Engineer: Our nanobody covers a patch of helix and neighbouring strand on an ABM domain-containing protein from Actinomycetes.

The target sequence is: MSDIRSQSSAPAEHALAEGMPVPPSGALFVQIKLQARPGRTEAAEQAIEKIITPTRANPDCLEFRVLRYRDDPRAFTLLEHWTSMKATDAHGESDYMADYLATREDNFEVLSVDFIHELQPPIPAP

The starting nanobody is: DVQLVESGGGLVQAGGSLRLSCAASGFTFSRVSMYWGRQAPGKGREWVSGISLTGKNTAYASSVKGRFTISRDNAKNTLYLQMNNLKPEDTALYYCVKAINIGGIILEEPSELSYWGQGTQVTVSS

This is the structural model for those sequences.
Amino acid sequence: MSDIRSQSSAPAEHALAEGMPVPPSGALFVQIKLQARPGRTEAAEQAIEKIITPTRANPDCLEFRVLRYRDDPRAFTLLEHWTSMKATDAHGESDYMADYLATREDNFEVLSVDFIHELQPPIPAP
Amino acid sequence: DVQLVESGGGLVQAGGSLRLSCAASGFTFSRVSMYWGRQAPGKGREWVSGISLTGKNTAYASSVKGRFTISRDNAKNTLYLQMNNLKPEDTALYYCVKAINIGGIILEEPSELSYWGQGTQVTVSS
């Protein structure tokens, strides 16, 4: 755990503003809901499974979970946590995403993309 | 660095046509959704049209549907907007917009996390 600064990393531009410690910022939580198109569930699952390991190996990926709904075999949700907007942008343009993106529109309907916040436990009062 | 350079704006009489172009560089154009946005004098930015990375899917604001056609040429890294039957209310600064990549999904509508060009002015006289 870092000491007084309590700041492992802040965006470089943000960190240069003053002499004060800046908590990590620019982190991005995203929830994506997808539905495999009719007749495409197996192909969609195979395509999205291939990106899990390389996405998690990305040093800017803090969390990447691909989840299936128990009551709907065509429904998927992705829970993603990235260090920054730039990280998500670079991820989407990475070579490991190319095959998935080539078939994404044929395999999936995108039901929603939500930017969300993770609730944190209360910070003890000083 | 992402660069988006719009051209093709100008002064045109109501009922006329214009074709806007956007030269894109600094990213893999064929892997991202693209948009046109606009800002009329004294108003906020508004979404006009969007096109998926393959061009298979397009969407339009209700105010322009049937009059505007978005297209892209991935070999030339160029986005287009054909504007027909122009009306005085179409007068605005028109922007080329690159969508941010979110977990392998590109938003079809602009968000605060999108990259915007400098714009090209379209003025429609009555």

Analyst: All structures and effects here come from computational prediction, not measurement. Numbering is sequential along each chain, with no antibody scheme, and every mutation is in the binder.

Engineer: Do Ser52Ile and Ile105Met together strengthen or weaken the complex?

Analyst: They are predicted to weaken it. In the parent sequence, our best design so far, CDR2's Ser52 hydrogen-bonds to target Glu105, and CDR3's Ile105 rests against target Ile32, Val110 and Val113. Isoleucine lacks serine's hydroxyl and methionine is more flexible, but the mutant cannot be placed reliably, so the cause is unclear.

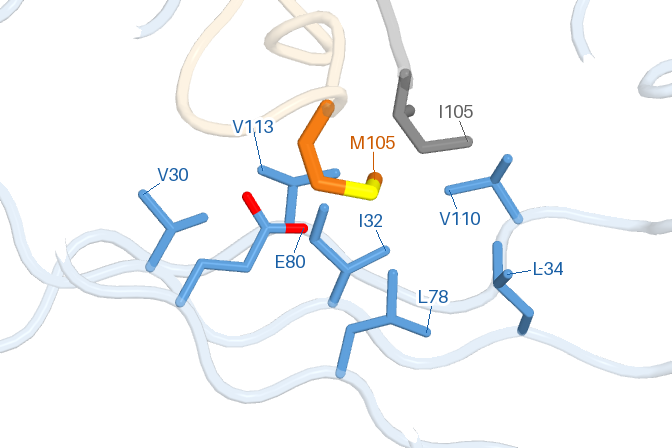
Ile105Met is overlaid on the earlier pose near target Ile32, Val110 and Val113, with the old side chain gray, the new orange and target residues blue. Throughout, dashed lines are the polar contacts of just the one model drawn; some don't hold up in repeat predictions, and the text doesn't count them.

Engineer: Which ranks higher, Lys98Asn or the parent sequence?

Analyst: The parent is predicted to bind more strongly. CDR3's Lys98 forms a salt bridge with target Asp89, which short, neutral asparagine cannot replace. The mutant's placement is uncertain, but this single change suggests the charge pair matters.

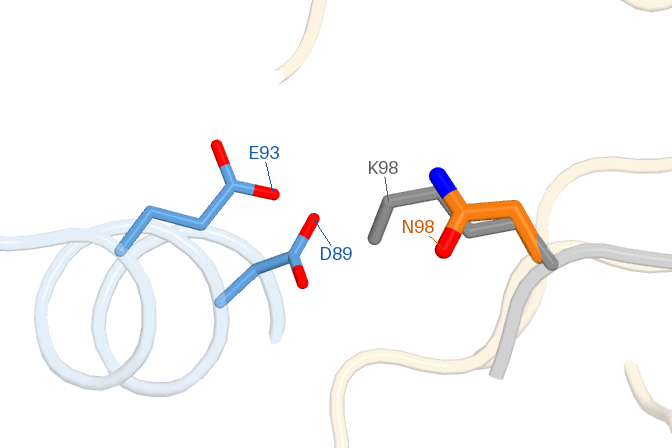
Lys98Asn is overlaid on the earlier pose beside target Asp89 and Glu93.

Engineer: Does Leu53Ala tighten or loosen the modelled complex?

Analyst: Neither. CDR2's Leu53 only grazes target Leu101, Arg104 and Glu105. The binder moves and alanine finds no lasting contact, so the leucine probably contributes little.

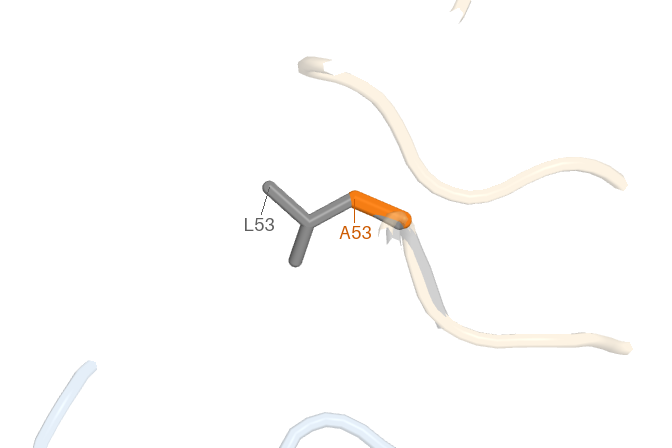
Leu53Ala is shown with the old binder overlaid on the new pose and no target residue close enough to draw.

Engineer: What do Ser52His, Lys98Leu, Gly104Gln and Tyr115Arg do to the complex?

Analyst: They weaken it in the prediction, leaving no dependable pose. Binder Gly104 has a backbone hydrogen bond to target Arg104, while binder Tyr115 merely brushes target Met85 and Asp89. Losing Lys98's charge is a plausible cause, though the mutations are inseparable.

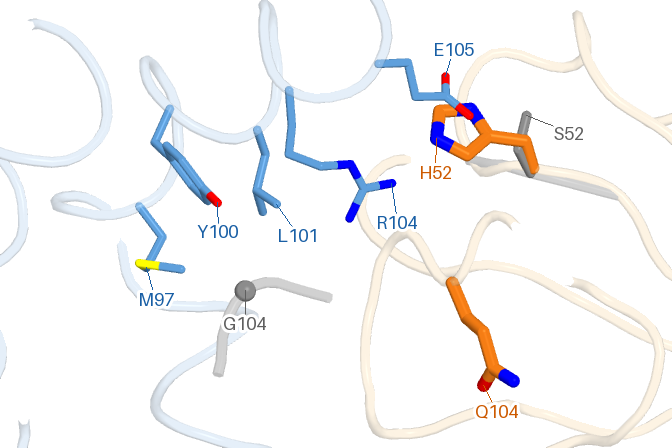
Gly104Gln and Ser52His are overlaid on the earlier pose near target Leu101, Arg104 and Glu105.

Engineer: How does a mutant with Phe27Gln, Arg31Leu, Gly104Asp and Ile105Val rank?

Analyst: Below the parent in predicted binding, with its position unresolved. In CDR1, Phe27 skims target Glu93, while Arg31 bonds to that residue's backbone and pairs with target Asp95. Leucine offers neither polar interaction and valine is smaller than isoleucine, but no single cause stands out.

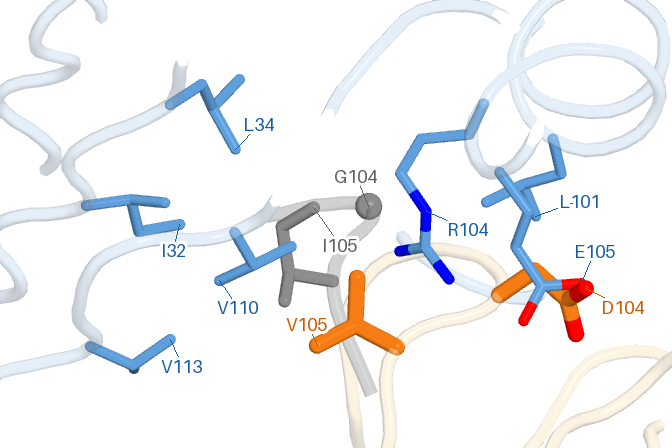
Ile105Val and Gly104Asp are overlaid on the earlier pose near target Ile32, Arg104, Val110 and Val113.

Engineer: Is the modelled complex tighter or looser with Glu108Arg?

Analyst: About the same. CDR3's Glu108 has no regular partner, whereas arginine reaches target His14. As the binder resettles, its Arg31 and Val32 gain packing against target Glu93, but its Leu107 leaves target Val113. These changes may offset each other.

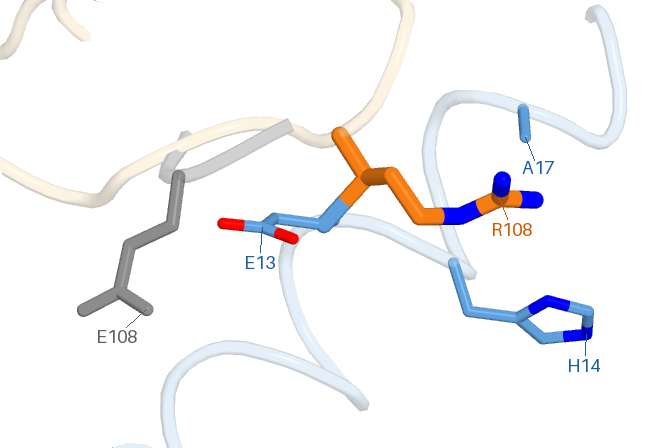
Glu108Arg is shown near target Glu13, His14 and Ala17, with the old binder overlaid on the new pose.

Engineer: Does Arg31Pro strengthen or weaken the complex?

Analyst: Neither, by prediction. The bonds to target Glu93 and Asp95 disappear, and in an altered pose proline just grazes target Gly92. That salt bridge appears dispensable.

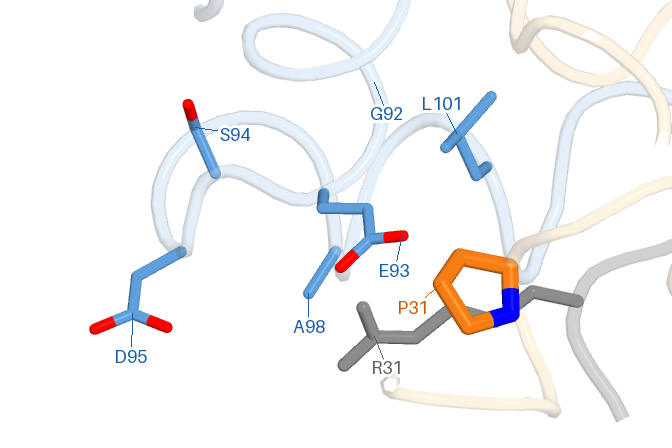
Arg31Pro is shown beside target Gly92, Glu93 and Asp95.

Engineer: Rank Gly104Arg with Tyr115Asp against the parent sequence.

Analyst: They look equivalent in the prediction. The new arginine lies against target Val113 in place of glycine's bond to target Arg104, and the aspartate loses tyrosine's faint contacts. Binder Arg31 gains target Gly92, Ala98 and Leu101, while binder Ile105 and Leu107 surrender hydrophobic contacts, apparently an even trade.

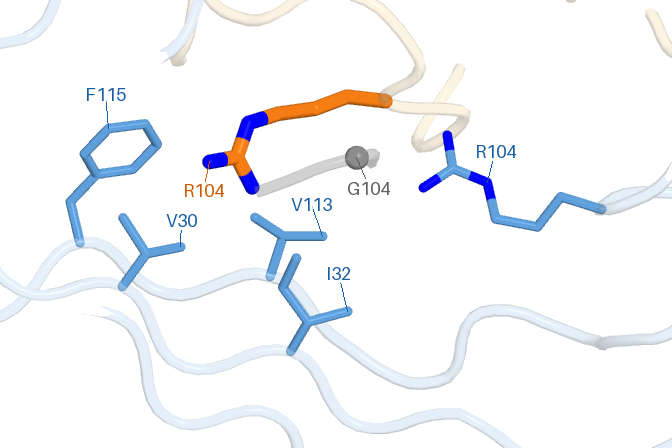
Gly104Arg is shown near target Arg104, Val113 and Phe115, with the old binder overlaid on the new pose.

Engineer: Does Ser52Pro tighten or loosen the model?

Analyst: Neither. The pose adjusts and proline loses the hydrogen bond to target Glu105. Losing that bond alone therefore seems insufficient to explain the earlier isoleucine and histidine mutants.

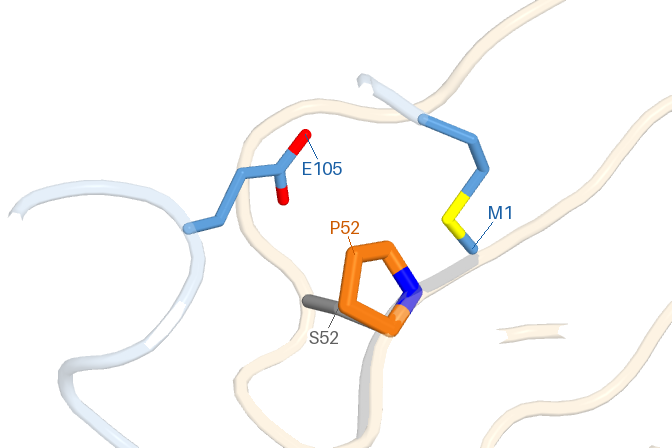
Ser52Pro is shown near target Met1 and Glu105, with the old binder overlaid on the new pose.

Engineer: Is the complex stronger or weaker with Asn101Ile?

Analyst: Weaker in the prediction, with no trustworthy placement. CDR3's Asn101 bonds through its backbone to target Thr88 and Asp89 and nestles against Asp89 and Gly92. Isoleucine retains those backbone groups, so its branched, nonpolar side chain may fit this polar spot poorly.

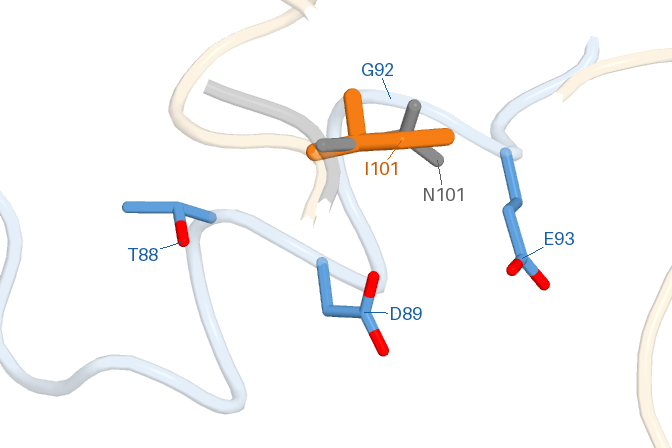
Asn101Ile is overlaid on the earlier pose beside target Thr88, Asp89, Gly92 and Glu93.

Engineer: Where does the combination of Arg31Val, Ser52His, Ile100Lys and Asn101His rank?

Analyst: The parent is expected to bind more strongly, and the mutant has no settled pose. Lysine puts a charge where Ile100 meets hydrophobic target Met85, and histidine enlarges position 101. Either could hurt, but neither is isolated.

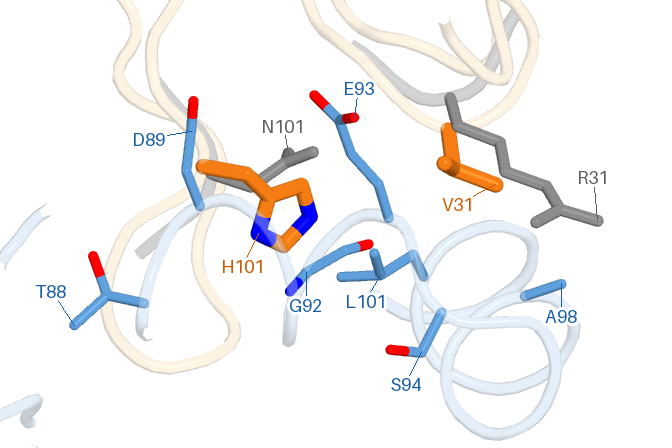
Asn101His and Arg31Val are shown near target Thr88, Asp89, Gly92 and Glu93.

Engineer: Does Ile100Pro tighten or loosen the modelled complex?

Analyst: It tightens it, and this mutant becomes the parent sequence. Proline keeps the contact with target Met85. The binder repositions, its Arg31 gaining a bond to target Gly92's backbone and packing against Ala98 and Leu101, while its Asn101 loses packing against target Asp89 and Gly92. Proline's ring may hold CDR3 in a favorable shape.

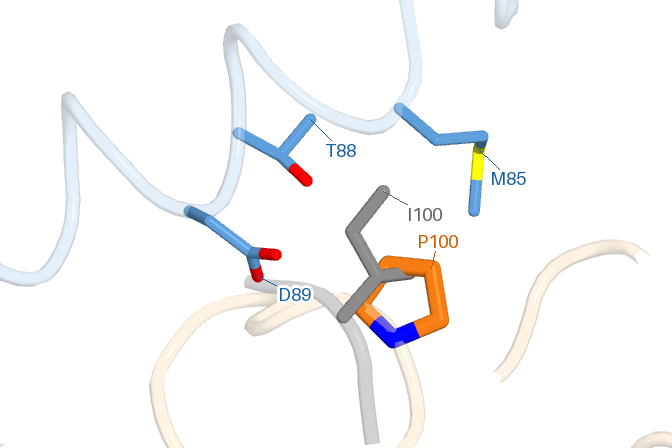
Ile100Pro is shown near target Met85, Thr88 and Asp89, with the old binder overlaid on the new pose.

Engineer: Do Ile102Asn and Ile105Val strengthen or weaken the complex?

Analyst: They are predicted to strengthen it, so both carry forward. Position 102 gives up target Val30, Ile32 and Thr88, keeping Phe115. Position 105 leaves target Arg104 and only skims Val110 and Val113. However, the rearrangement lets binder Asn101 hydrogen-bond to target Glu93 and Asp89's backbone, which may outweigh the lost packing. Neither mutation earns separate credit.

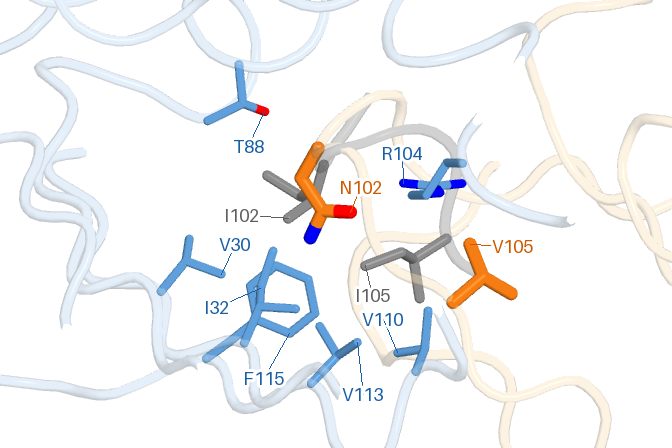
Ile102Asn and Ile105Val are shown near target Ile32, Val110, Val113 and Phe115.

Engineer: How does Thr28Ile with Glu112Phe compare with that parent?

Analyst: Predicted binding is about level, so the parent stays. In CDR1, isoleucine keeps Thr28's backbone bond to target Glu93 but replaces the side-chain bond with packing. In CDR3, phenylalanine exchanges a salt bridge with target Arg5 for contact with target Met20 and Pro23.

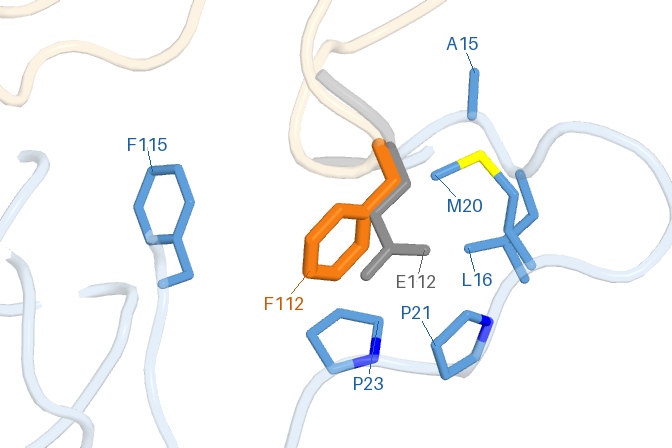
Glu112Phe is shown near target Met20, Pro23 and Phe115, with the old binder overlaid on the new pose.

Engineer: Do Thr28Ile, Val32Tyr, Val105Ile and Glu112Phe together tighten or loosen the model?

Analyst: They tighten it, and all enter the parent sequence. Val32 has no consistent partner, but tyrosine lies against target Asp89 and Glu93 and hydrogen-bonds to the latter. Restored Ile105 fits against target Ile32, Arg104, Val110 and Val113. Ile28 behaves as before, Phe112 has no stable contact, and binder Asn101 loses its recently gained bonds. Since Thr28Ile with Glu112Phe is neutral, the gain probably involves Tyr32, Ile105 or both.

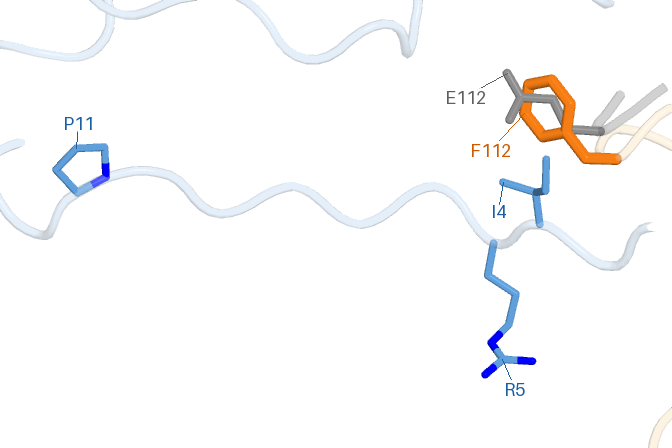
Glu112Phe is shown with target Ile4, Arg5 and Pro11.

Engineer: Do Asn101Arg and Glu108Arg strengthen or weaken the complex?

Analyst: They are predicted to weaken it. Arg101 keeps the backbone bond to target Asp89, adds a salt bridge with target Glu80 and reaches Thr88, His91 and Gly92, while Arg108 finds no partner. Yet the binder shifts and its Pro100 leaves target Met85. Glu108Arg is neutral in the starting design, so the bulkier residue at 101 is the likelier cause.

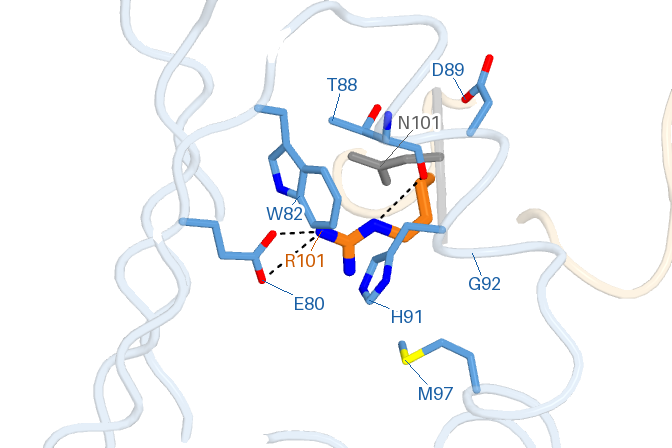
Asn101Arg is shown near target Glu80, Thr88, Asp89 and His91, with the old binder overlaid on the new pose.

Engineer: Rank Tyr32Val, Asn101Asp, Asn102Tyr and Phe112Asp together against the parent sequence.

Analyst: The parent is predicted to bind far more strongly. Valine loses tyrosine's hold on target Asp89 and Glu93. In a changed pose, Asp101 abandons target Asp89, perhaps through charge repulsion, and pairs with target Arg104. Tyr102 covers target Val30, Ile32, Val113 and Phe115, where asparagine only brushes Thr88. Position 112 stays unengaged. The new contacts apparently cannot compensate.

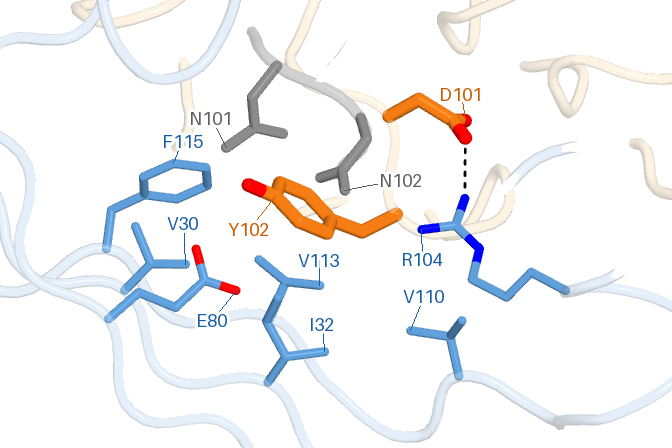
Asn102Tyr and Asn101Asp are shown near target Ile32, Arg104, Val113 and Phe115, with the old binder overlaid on the new pose.

Engineer: Which design is best overall?

Analyst: The one carrying Thr28Ile, Val32Tyr, Ile100Pro, Ile102Asn and Glu112Phe, with Ile105 restored. It is predicted to bind far better than the start, with a confidently modelled interface.

Its sequence is: DVQLVESGGGLVQAGGSLRLSCAASGFIFSRYSMYWGRQAPGKGREWVSGISLTGKNTAYASSVKGRFTISRDNAKNTLYLQMNNLKPEDTALYYCVKAPNNGGIILEEPSFLSYWGQGTQVTVSS

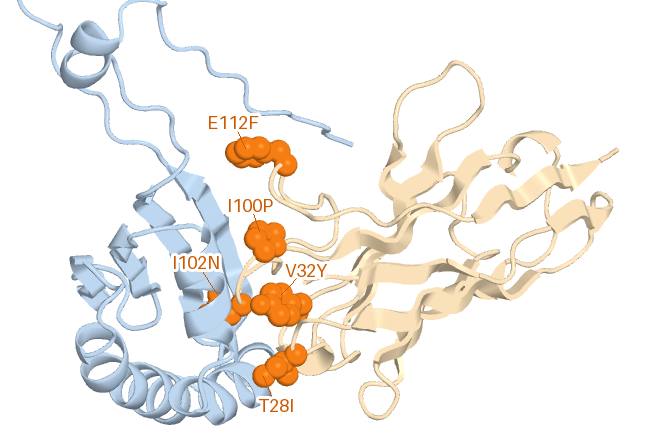
The whole final complex shows the target in pale blue, the binder in pale orange and side chains that differ from the start as orange spheres.

Engineer: What does this target want from a binder?

Analyst: The predictions favor polar partners for its acidic helical surface: positive Lys98 and modest-sized, neutral Asn101 at target Asp89, and Tyr32's ring and hydroxyl at target Glu93. Binder Ser52, Thr54 and Asn57 hydrogen-bond to target Glu105, and Lys56 pairs with target Asp106, though Ser52 is replaceable in the starting design.

They also favor nonpolar partners for its hydrophobic patches: compact Pro100 on target Met85, and Ile105 against target Ile32, Val110 and Val113, although valine there also features in an improved mutant.

They disfavor removing Lys98's charge or replacing Asn101, since every mutant doing either ranks lower, albeit often with other mutations. Extra contacts alone do not ensure better predicted binding, especially when they displace existing ones around target Met85, Asp89 and Glu93.